Interviewer: A tyrosine sits on a helix near the C-terminus of our target, a NUDIX hydrolase, and a nanobody faces it.

The target is: MMKRVFSAGGVVYKFENGDLKILLISTKEGKAWALPKGLIEKGENSKETALREIKEETGIDGKIVDEIGETSYWFVMDGEKYFKTVKYFLVEYTGGEITPQWEINSAEWFSPDEAVEKITYKTDREILKKAIEKIYGQNIKS

The starting nanobody is: DVQLVESGGGLVQPGGSLRLSCAASESTISAFVMAWYRQGPGEQRELVAVIIISGITSYADSVKGRFTISRDNAKNMVYLLMSNLRPEDTAVYYCNRGLQSPWGQGTQVTVSS

Co-folded model of the target and the binder:
């Protein structure tokens, strides 16, 4: 029987002197750059998970400002097939300084172009492109 | 101070095409995210298209497949090629430097039979 795994994460952004910055994390050895995300725990909704995982992995506080989308993929671990779904939110930076967990090699703020270039996986890159569109669409109401 | 001047709007029939231009007079646009926005009658201004420094683009769902944003860094110009225009595309169109520039006068596009 296939097992289903649910995770949540986010594209965390800030404007620094008018310049958009996006938060990425890398693995211990720096071989992959990705969006922060993690497993949804019992009793949590996906928004709570996204904010908790961002805080745990990077030290950064934020607030959910929009929903971006989902990614899904299959993997095999210990002879079992899993179907993983990750729900991604747009997260506005509200505070904190980067303090990565020991399993996270680093966390850094990147310009949009740097983030698109650095991100390792095609599915994460598509989420990032949608996030960029939403970010630049949010500030036009006034 | 960045000043952006939009042009190329006009009256066009449904199904027609227009190319909007955005000229920057005092700065090099190649170093910035550039975007087109529009504001229809009685509506809020909305994002139409964005192009980041590397040239990667993204589009609002309402215009995907019909509009193309591009830039010419040698001429310091950004363009919006609009094809298969619909009455719903009627709006004042604005260019902006990633929300970092003052809004210009815009250029009116009217799609009417």
């Amino acid at each position: 029987m296939m097992k289903r795994v649910f995770s949540a994460g986010g594209v965390v952004y800030k404007f620094e002197n008018g310049d958009l910055k996006i938060l990425l994390i890398s693995t211990k050895e720096g071989k992959a750059w990705a969006l922060p995300k993690g497993l949804i725990e019992k009793g949590e909704n996906s928004k709570e998970t996204a904010l908790r995982e961002i805080k745990e992995e990077t030290g950064i506080d934020g607030k959910i400002v929009d929903e971006i989308g989902e990614t899904s993929y299959w993997f095999v671990m210990d002879g079992e097939k899993y179907f993983k779904t990750v729900k991604y939110f747009l997260v506005e930076y509200t505070g904190g300084e980067i303090t990565p967990q020991w399993e996270i090699n680093s966390a850094e703020w990147f310009s949009p172009d740097e983030a698109v270039e650095k991100i390792t996986y095609k599915t994460d890159r598509e989420i990032l492109k949608k996030a960029i569109e939403k970010i630049y669409g949010q500030n036009i109401k006034s | 101070d960045v000043q952006l001047v939009e042009s190329g709007g006009g009256l066009v029939q449904p199904g027609g095409s227009l190319r909007l231009s955005c000229a920057a007079s005092e700065s090099t646009i190649s170093a910035f995210v550039m975007a087109w926005y529009r504001q229809g009658p009685g509506e809020q201004r909305e994002l139409v298209a964005v192009i980041i420094i590397s040239g990667i683009t993204s589009y609002a769902d309402s215009v995907k497949g019909r509009f193309t944003i591009s830039r010419d860094n040698a001429k310091n110009m950004v363009y919006l090629l609009m094809s298969n225009l619909r009455p719903e595309d009627t709006a004042v169109y604005y260019c902006n430097r990633g929300l970092q520039s003052p809004w210009g006068q815009g250029t009116q596009v009217t799609v009417s039979s």

How do they meet?

Designer: Counting sequentially along each chain, without antibody numbering, that is target Tyr136. Nanobody Val33, Leu47 and Leu99 lie against it. The CDR2 loop meets target Asp113 and nearby helical residues, while framework Tyr37, Arg45 and Trp103 cover Ile140 in the target's tail. All structures and binding outcomes here are computer predictions, not measurements.

Interviewer: The first nanobody swap is p.Ile52Arg, in CDR2, where isoleucine rests on target Asp113. True or false: it would favor binding.

Designer: False; predicted binding weakens, and the variant has no reliable placement. Arginine might seem suited to aspartate, but the nonpolar target residues nearby probably suit a hydrocarbon better.

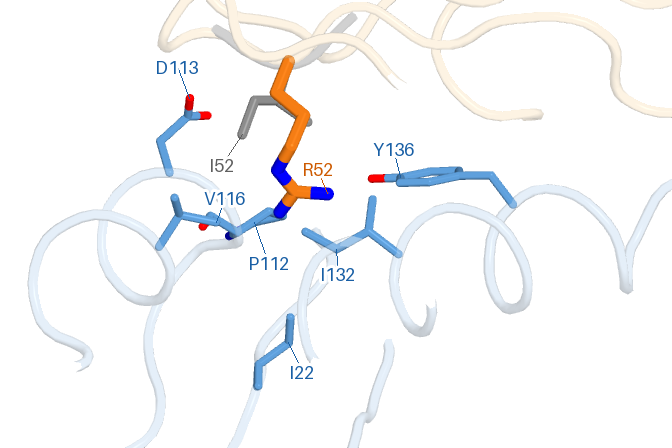
p.Ile52Arg overlaid on the earlier pose near target Pro112, Asp113 and Ile132, with the old side chain gray, the new orange and the target blue. Throughout, dashed lines are the polar contacts of just the one model drawn; the text counts only contacts that most of the models share.

Interviewer: Next door, Ile53 hydrogen-bonds to target Asp113 through its backbone. What does p.Ile53Lys do?

Designer: Improvement, as predicted, making this the current lead. Lys53 only grazes Asp113. Nanobody Trp103 gains a hydrogen bond to the target's Lys141 backbone, while Ser58 loses one to Glu133. Positive charge near the aspartate may help, though no salt bridge appears.

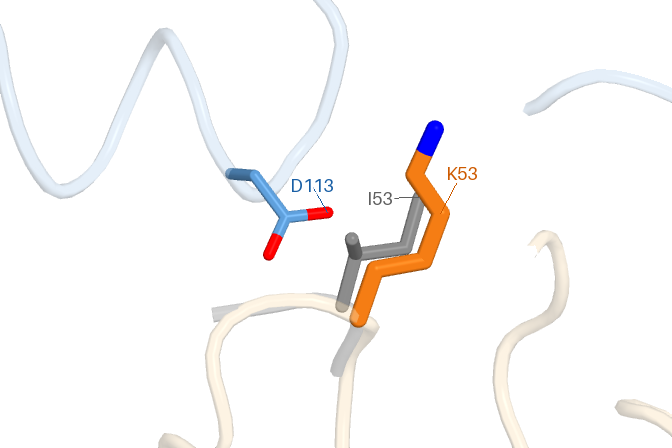
p.Ile53Lys beside target Asp113.

Interviewer: In the current lead, CDR2's Val50 leans on target Tyr136. Gain, loss or no change from p.Val50Asn?

Designer: A large predicted loss, with no dependable binding arrangement. A polar amide is probably a poor substitute for valine's greasy surface against the ring.

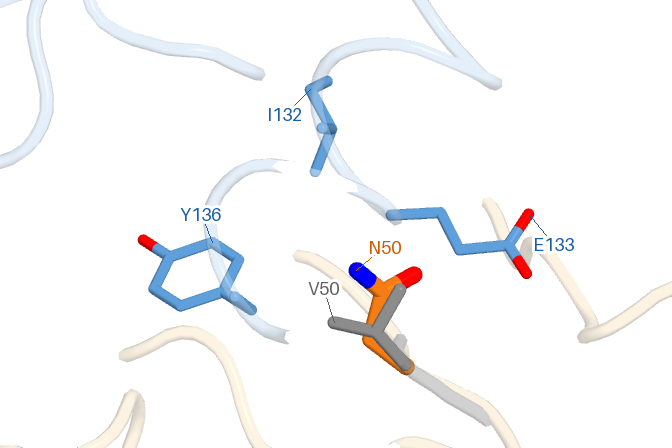
p.Val50Asn near target Ile132, Glu133 and Tyr136.

Interviewer: Now p.Lys53Leu + p.Tyr59Asp, in CDR2. Lys53 skims target Asp113, and Tyr59 skims Lys130 and Glu133. Would that favor binding, true or false?

Designer: False; it is expected to disfavor it. Leu53 restores the backbone bond to Asp113, and nanobody Ser58 and Ala60 bond to Glu133, but Trp103 loses its Lys141 bond. Removing a positive charge and adding a negative one may both hurt near these acidic target residues.

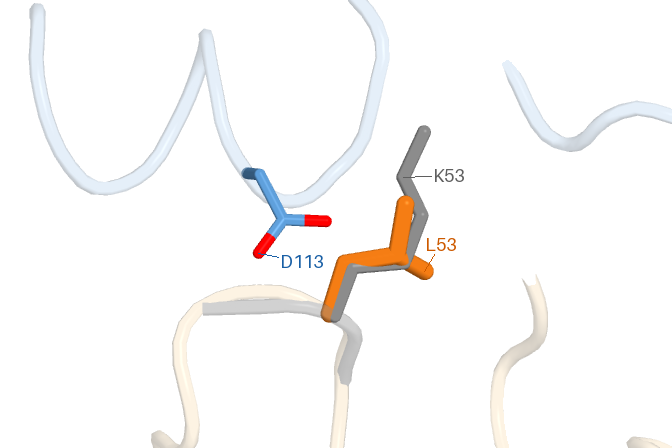
p.Lys53Leu beside target Asp113.

Interviewer: In CDR3, Gly98 brushes target Tyr136 and Leu99 presses against it. A verdict on p.Gly98Glu + p.Leu99Phe?

Designer: Decline, a steep one in the prediction, leaving the pose uncertain. Glutamate may crowd a spot where glycine fits, but I cannot separate that from phenylalanine's effect.

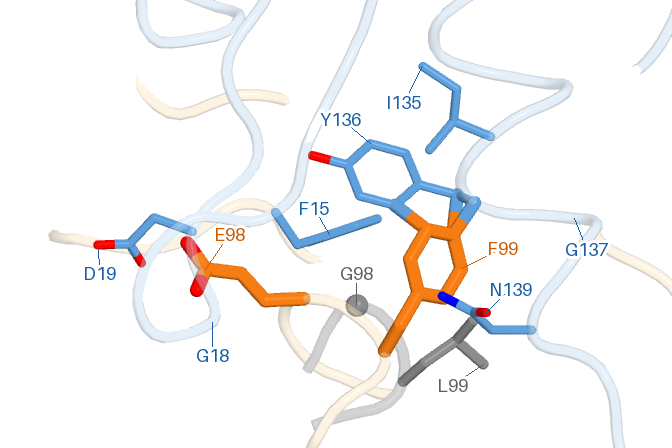
p.Gly98Glu + p.Leu99Phe near target Ile135, Tyr136 and Asn139.

Interviewer: CDR1's Val33 contacts target Tyr136, and Ile52 now covers Pro112 and Asp113. Gain, loss or no change from p.Val33Leu + p.Ile52Val?

Designer: A heavy predicted loss, without a trustworthy pose. Leucine could crowd the tyrosine, or valine could leave a gap over the proline.

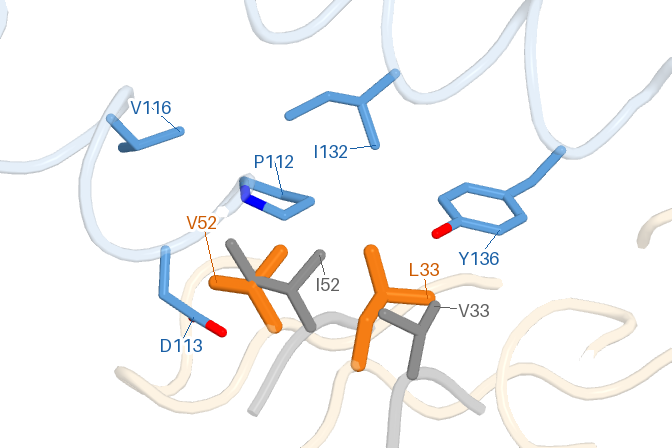
p.Val33Leu + p.Ile52Val near target Pro112, Asp113 and Tyr136.

Interviewer: Take p.Ile52Leu + p.Leu99Tyr, with Ile52 on target Pro112 and Asp113, and Leu99 on Tyr136. True or false: binding would benefit.

Designer: True in the model, so both swaps enter the current lead. Leu52 keeps those contacts and reaches Ile132, while Tyr99 only brushes Tyr136 and Asn139. Nanobody Ile56 leaves Lys129, and Gln100 loses its bond to the Gly18 backbone. Leucine may fill the nonpolar patch better, though neither swap is isolated.

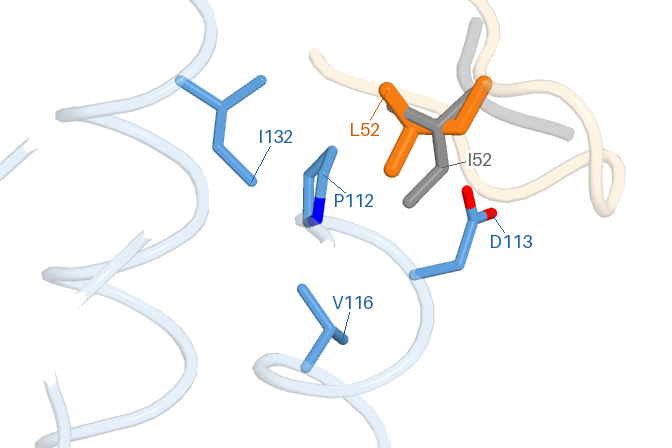
p.Ile52Leu among target Pro112, Asp113, Val116 and Ile132.

Interviewer: Val33 and Val50 both touch target Tyr136, and Val50 also meets Glu133. Your word for p.Val33Tyr + p.Val50Ala?

Designer: Decline, predicted to be severe, with no convincing placement. Enlarging one side chain and shrinking the other probably distorts the tyrosine's seat.

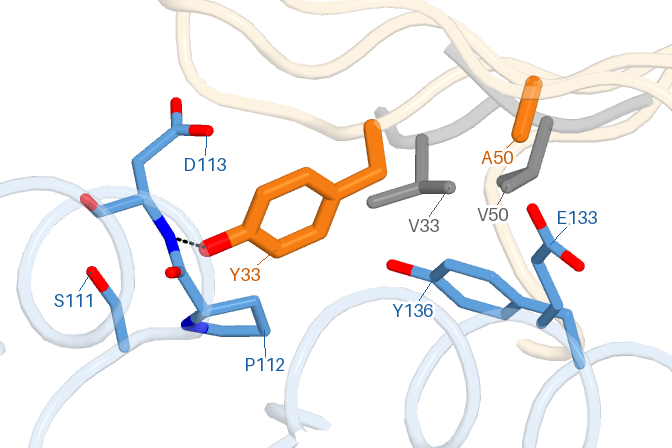
p.Val33Tyr + p.Val50Ala near target Pro112, Glu133 and Tyr136.

Interviewer: Leu52 covers target Pro112, Asp113 and Ile132. In this lead, CDR2's Ser58 lies against Lys129, bonding to its backbone and to Glu133. Gain, loss or no change from p.Leu52Tyr + p.Ser58Ile?

Designer: A large computed loss, and the pose is unresolved. Isoleucine lacks serine's hydrogen-bonding hydroxyl, and tyrosine may be too bulky. Either could be responsible.

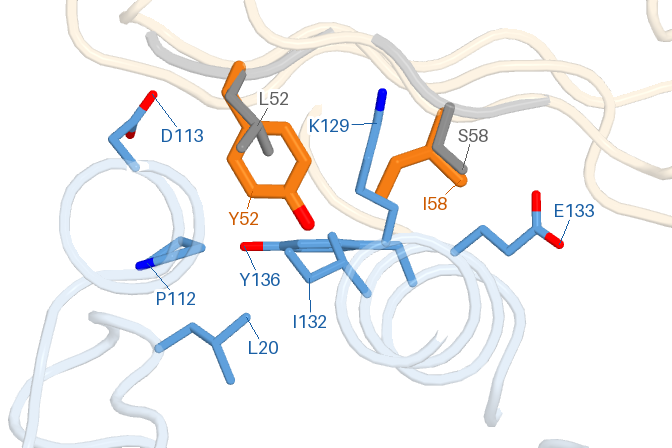
p.Leu52Tyr + p.Ser58Ile overlaid on the earlier pose near target Pro112, Lys129, Ile132 and Glu133.

Interviewer: Lys53 lightly touches target Asp19 and Asp113, and Gly98 grazes Tyr136. True or false: p.Lys53Trp + p.Gly98Asp would favor binding.

Designer: False; predicted binding drops sharply, with no credible pose. The pair removes a positive charge near aspartates and puts an acid beside the tyrosine, both plausible costs.

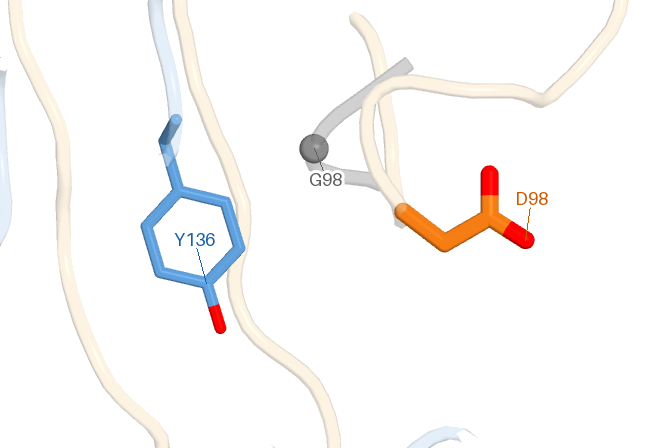
p.Gly98Asp overlaid on the earlier pose beside target Tyr136.

Interviewer: Leu52 sits on target Pro112, Asp113 and Ile132, while Ser54 bonds to Asp113 through both backbone and side chain. A verdict on p.Leu52Ile + p.Ser54Ile?

Designer: Decline, by prediction. Ile52 touches Pro112, Val116 and Ile132, but Ile54 has no lasting target contact. Nanobody Val33, Tyr37 and Lys53 gain contacts, while Arg45 leaves Ile140. I suspect the lost serine bonds, although both positions change.

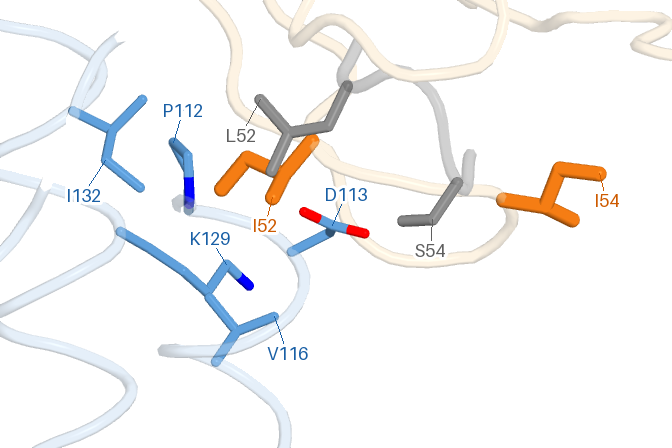
p.Leu52Ile + p.Ser54Ile near target Pro112, Asp113, Val116 and Ile132.

Interviewer: Consider p.Val33Leu + p.Val50Asn, where both valines meet target Tyr136 and Val50 also meets Glu133. Gain, loss or no change?

Designer: A major predicted loss, with no settled pose. Asn50 alone does similar damage in the earlier round, so this says little about Leu33.

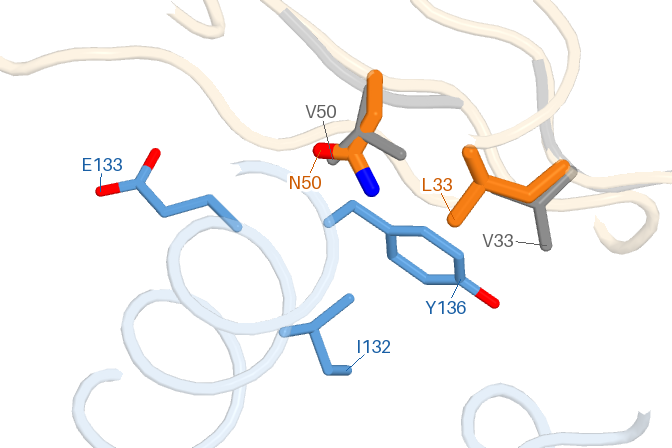
p.Val33Leu + p.Val50Asn overlaid on the earlier pose near target Ile132, Glu133 and Tyr136.

Interviewer: Now p.Lys53Val alone, replacing the lysine that skims target Asp19 and Asp113. True or false: it would help binding.

Designer: False; modelled binding is far weaker, even though Val53 makes a backbone hydrogen bond to Asp113. The contacts don't explain that. Lysine's charge or unbranched shape may matter more than the bond.

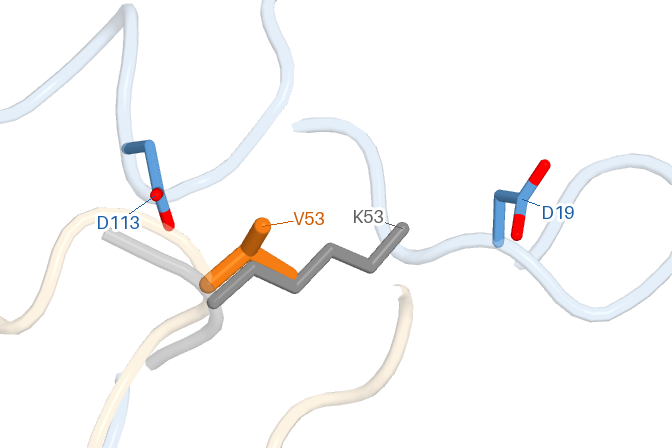
p.Lys53Val near target Asp19 and Asp113.

Interviewer: CDR1's Ala31 has no persistent target contact, and Tyr99 brushes target Tyr136 and Asn139. p.Ala31Thr + p.Tyr99Gly?

Designer: Improvement, says the prediction, and both join the current lead. Thr31 stays clear of the target. Gly99 forms a backbone-to-backbone hydrogen bond with Lys141, and nanobody Ser101 bonds to the Ser142 backbone, though Arg45 leaves Ile140. Glycine may let CDR3 draw closer to the tail, but a contribution from Thr31 remains possible.

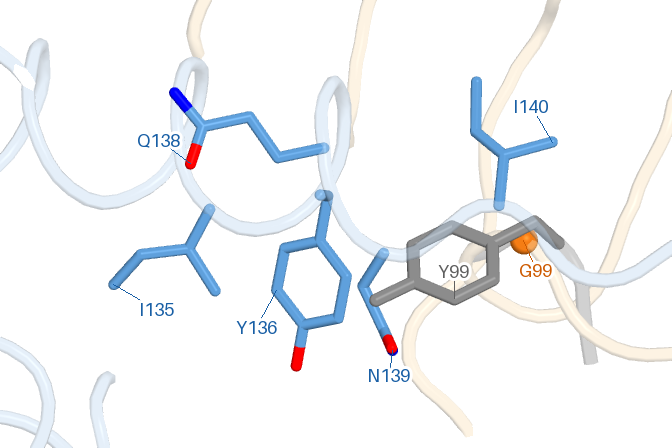
p.Tyr99Gly near target Tyr136, Asn139 and Ile140.

Interviewer: Tyr59 makes only glancing contact with target Glu133. Gain, loss or no change from p.Tyr59Phe?

Designer: Essentially no predicted change, so the current lead keeps tyrosine. Phe59 grazes Glu133 just the same, suggesting the hydroxyl contributes little.

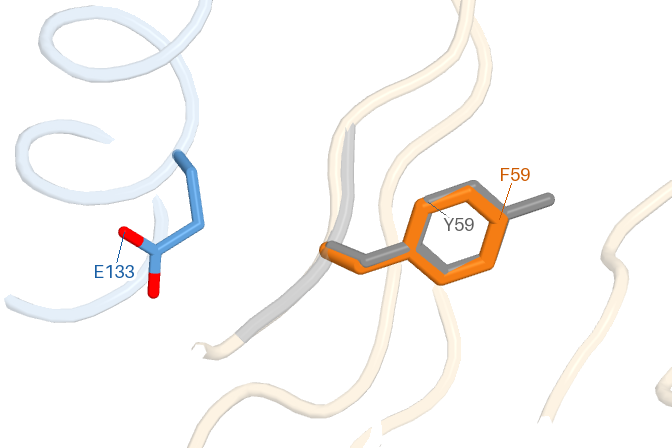
p.Tyr59Phe beside target Glu133.

Interviewer: Leu52 still covers target Pro112, Asp113 and Ile132, and Ser58 bonds to the Lys129 backbone. True or false: p.Leu52Phe + p.Ser58Asn would favor binding.

Designer: False; it is predicted to disfavor it strongly. Yet Phe52 adds Val116, and Asn58 keeps the backbone bond, lies against Lys129 and bonds to Glu133. Elsewhere, nanobody Lys53 and Ala60 gain contacts, while Leu47 leaves Gly137 and Ser54 fits less snugly against Asp113. The larger side chains may shift the interface, but the contacts hardly account for such a drop.

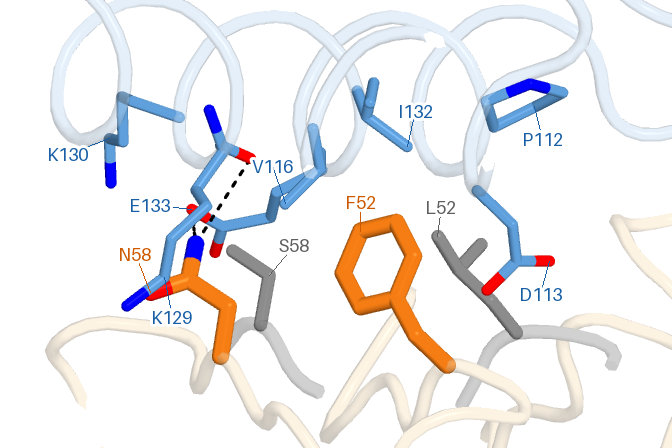
p.Leu52Phe + p.Ser58Asn near target Pro112, Val116, Lys129, Ile132 and Glu133.

Interviewer: With Lys53 just brushing target Asp113, what is your word for p.Lys53Thr?

Designer: Decline, as computed, although Thr53 hydrogen-bonds to Asp113. As with valine, a direct bond seems not to compensate for losing the long, positive side chain.

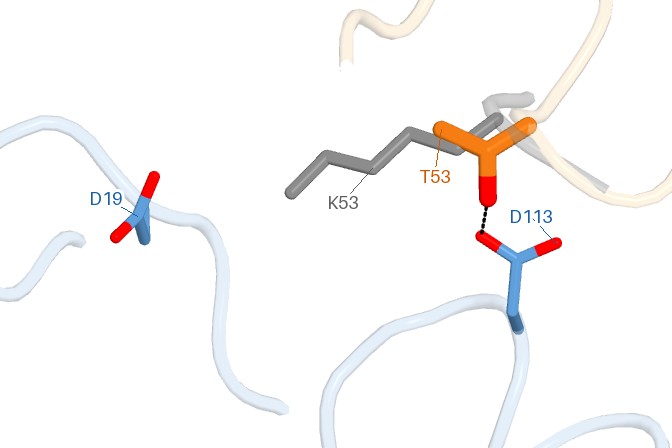
p.Lys53Thr near target Asp19 and Asp113.

Interviewer: CDR2's Ile56 rests on target Val116, and Ser58 bonds to the Lys129 backbone. Gain, loss or no change from p.Ile56Tyr + p.Ser58Asp?

Designer: A large predicted loss, with the placement in doubt. Aspartate could repel target Glu133, and tyrosine could overfill the space by Val116.

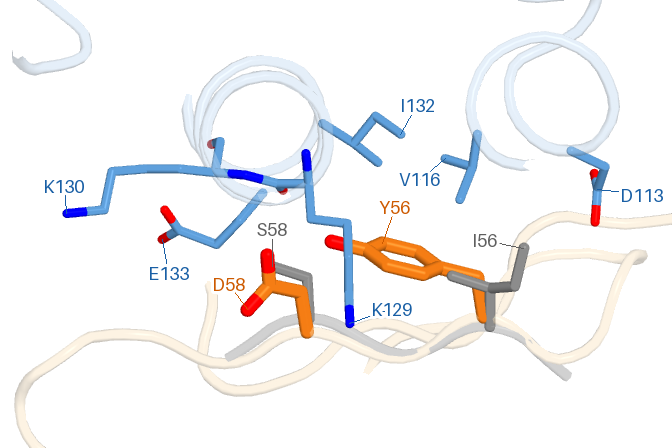
p.Ile56Tyr + p.Ser58Asp overlaid on the earlier pose near target Val116, Lys129 and Glu133.

Interviewer: Which design comes out best overall?

Designer: The one carrying p.Ala31Thr + p.Ile52Leu + p.Ile53Lys + p.Leu99Gly. It is predicted to bind far better than the start, with a confidently modelled interface.

Its sequence is: DVQLVESGGGLVQPGGSLRLSCAASESTISTFVMAWYRQGPGEQRELVAVILKSGITSYADSVKGRFTISRDNAKNMVYLLMSNLRPEDTAVYYCNRGGQSPWGQGTQVTVSS

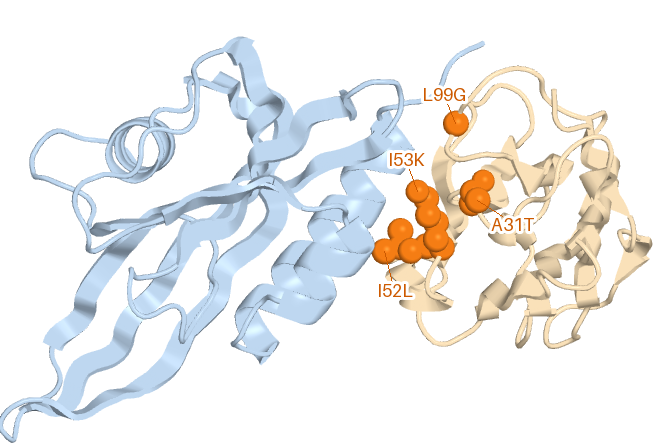
The final complex, with the target pale blue, the nanobody pale orange and side chains that differ from the start as orange spheres.

Interviewer: So what does this target want from a binder?

Designer: The predictions favor modest nonpolar side chains around target Tyr136, supplied by nanobody Val33, Leu47 and Val50, with Leu52 on Pro112 and Ile132, and Ile56 on Val116. They favor small hydrogen bonders at 54 and 58, serines facing Asp113 and the Lys129 backbone, and lysine at 53 despite its light contact. Along the target's tail, Tyr37 and Trp103 cover Ile140, while Gly99, Ser101 and Trp103 bond to the backbone of Lys141 and Ser142.

They argue against asparagine at 50, arginine at 52, and valine or threonine at 53. With less certainty, since those swaps come in pairs, they also discourage rings at 52, larger residues at 33, 54, 56 or 58, and acids at 98. Extra hydrogen bonds alone do not ensure better predicted binding.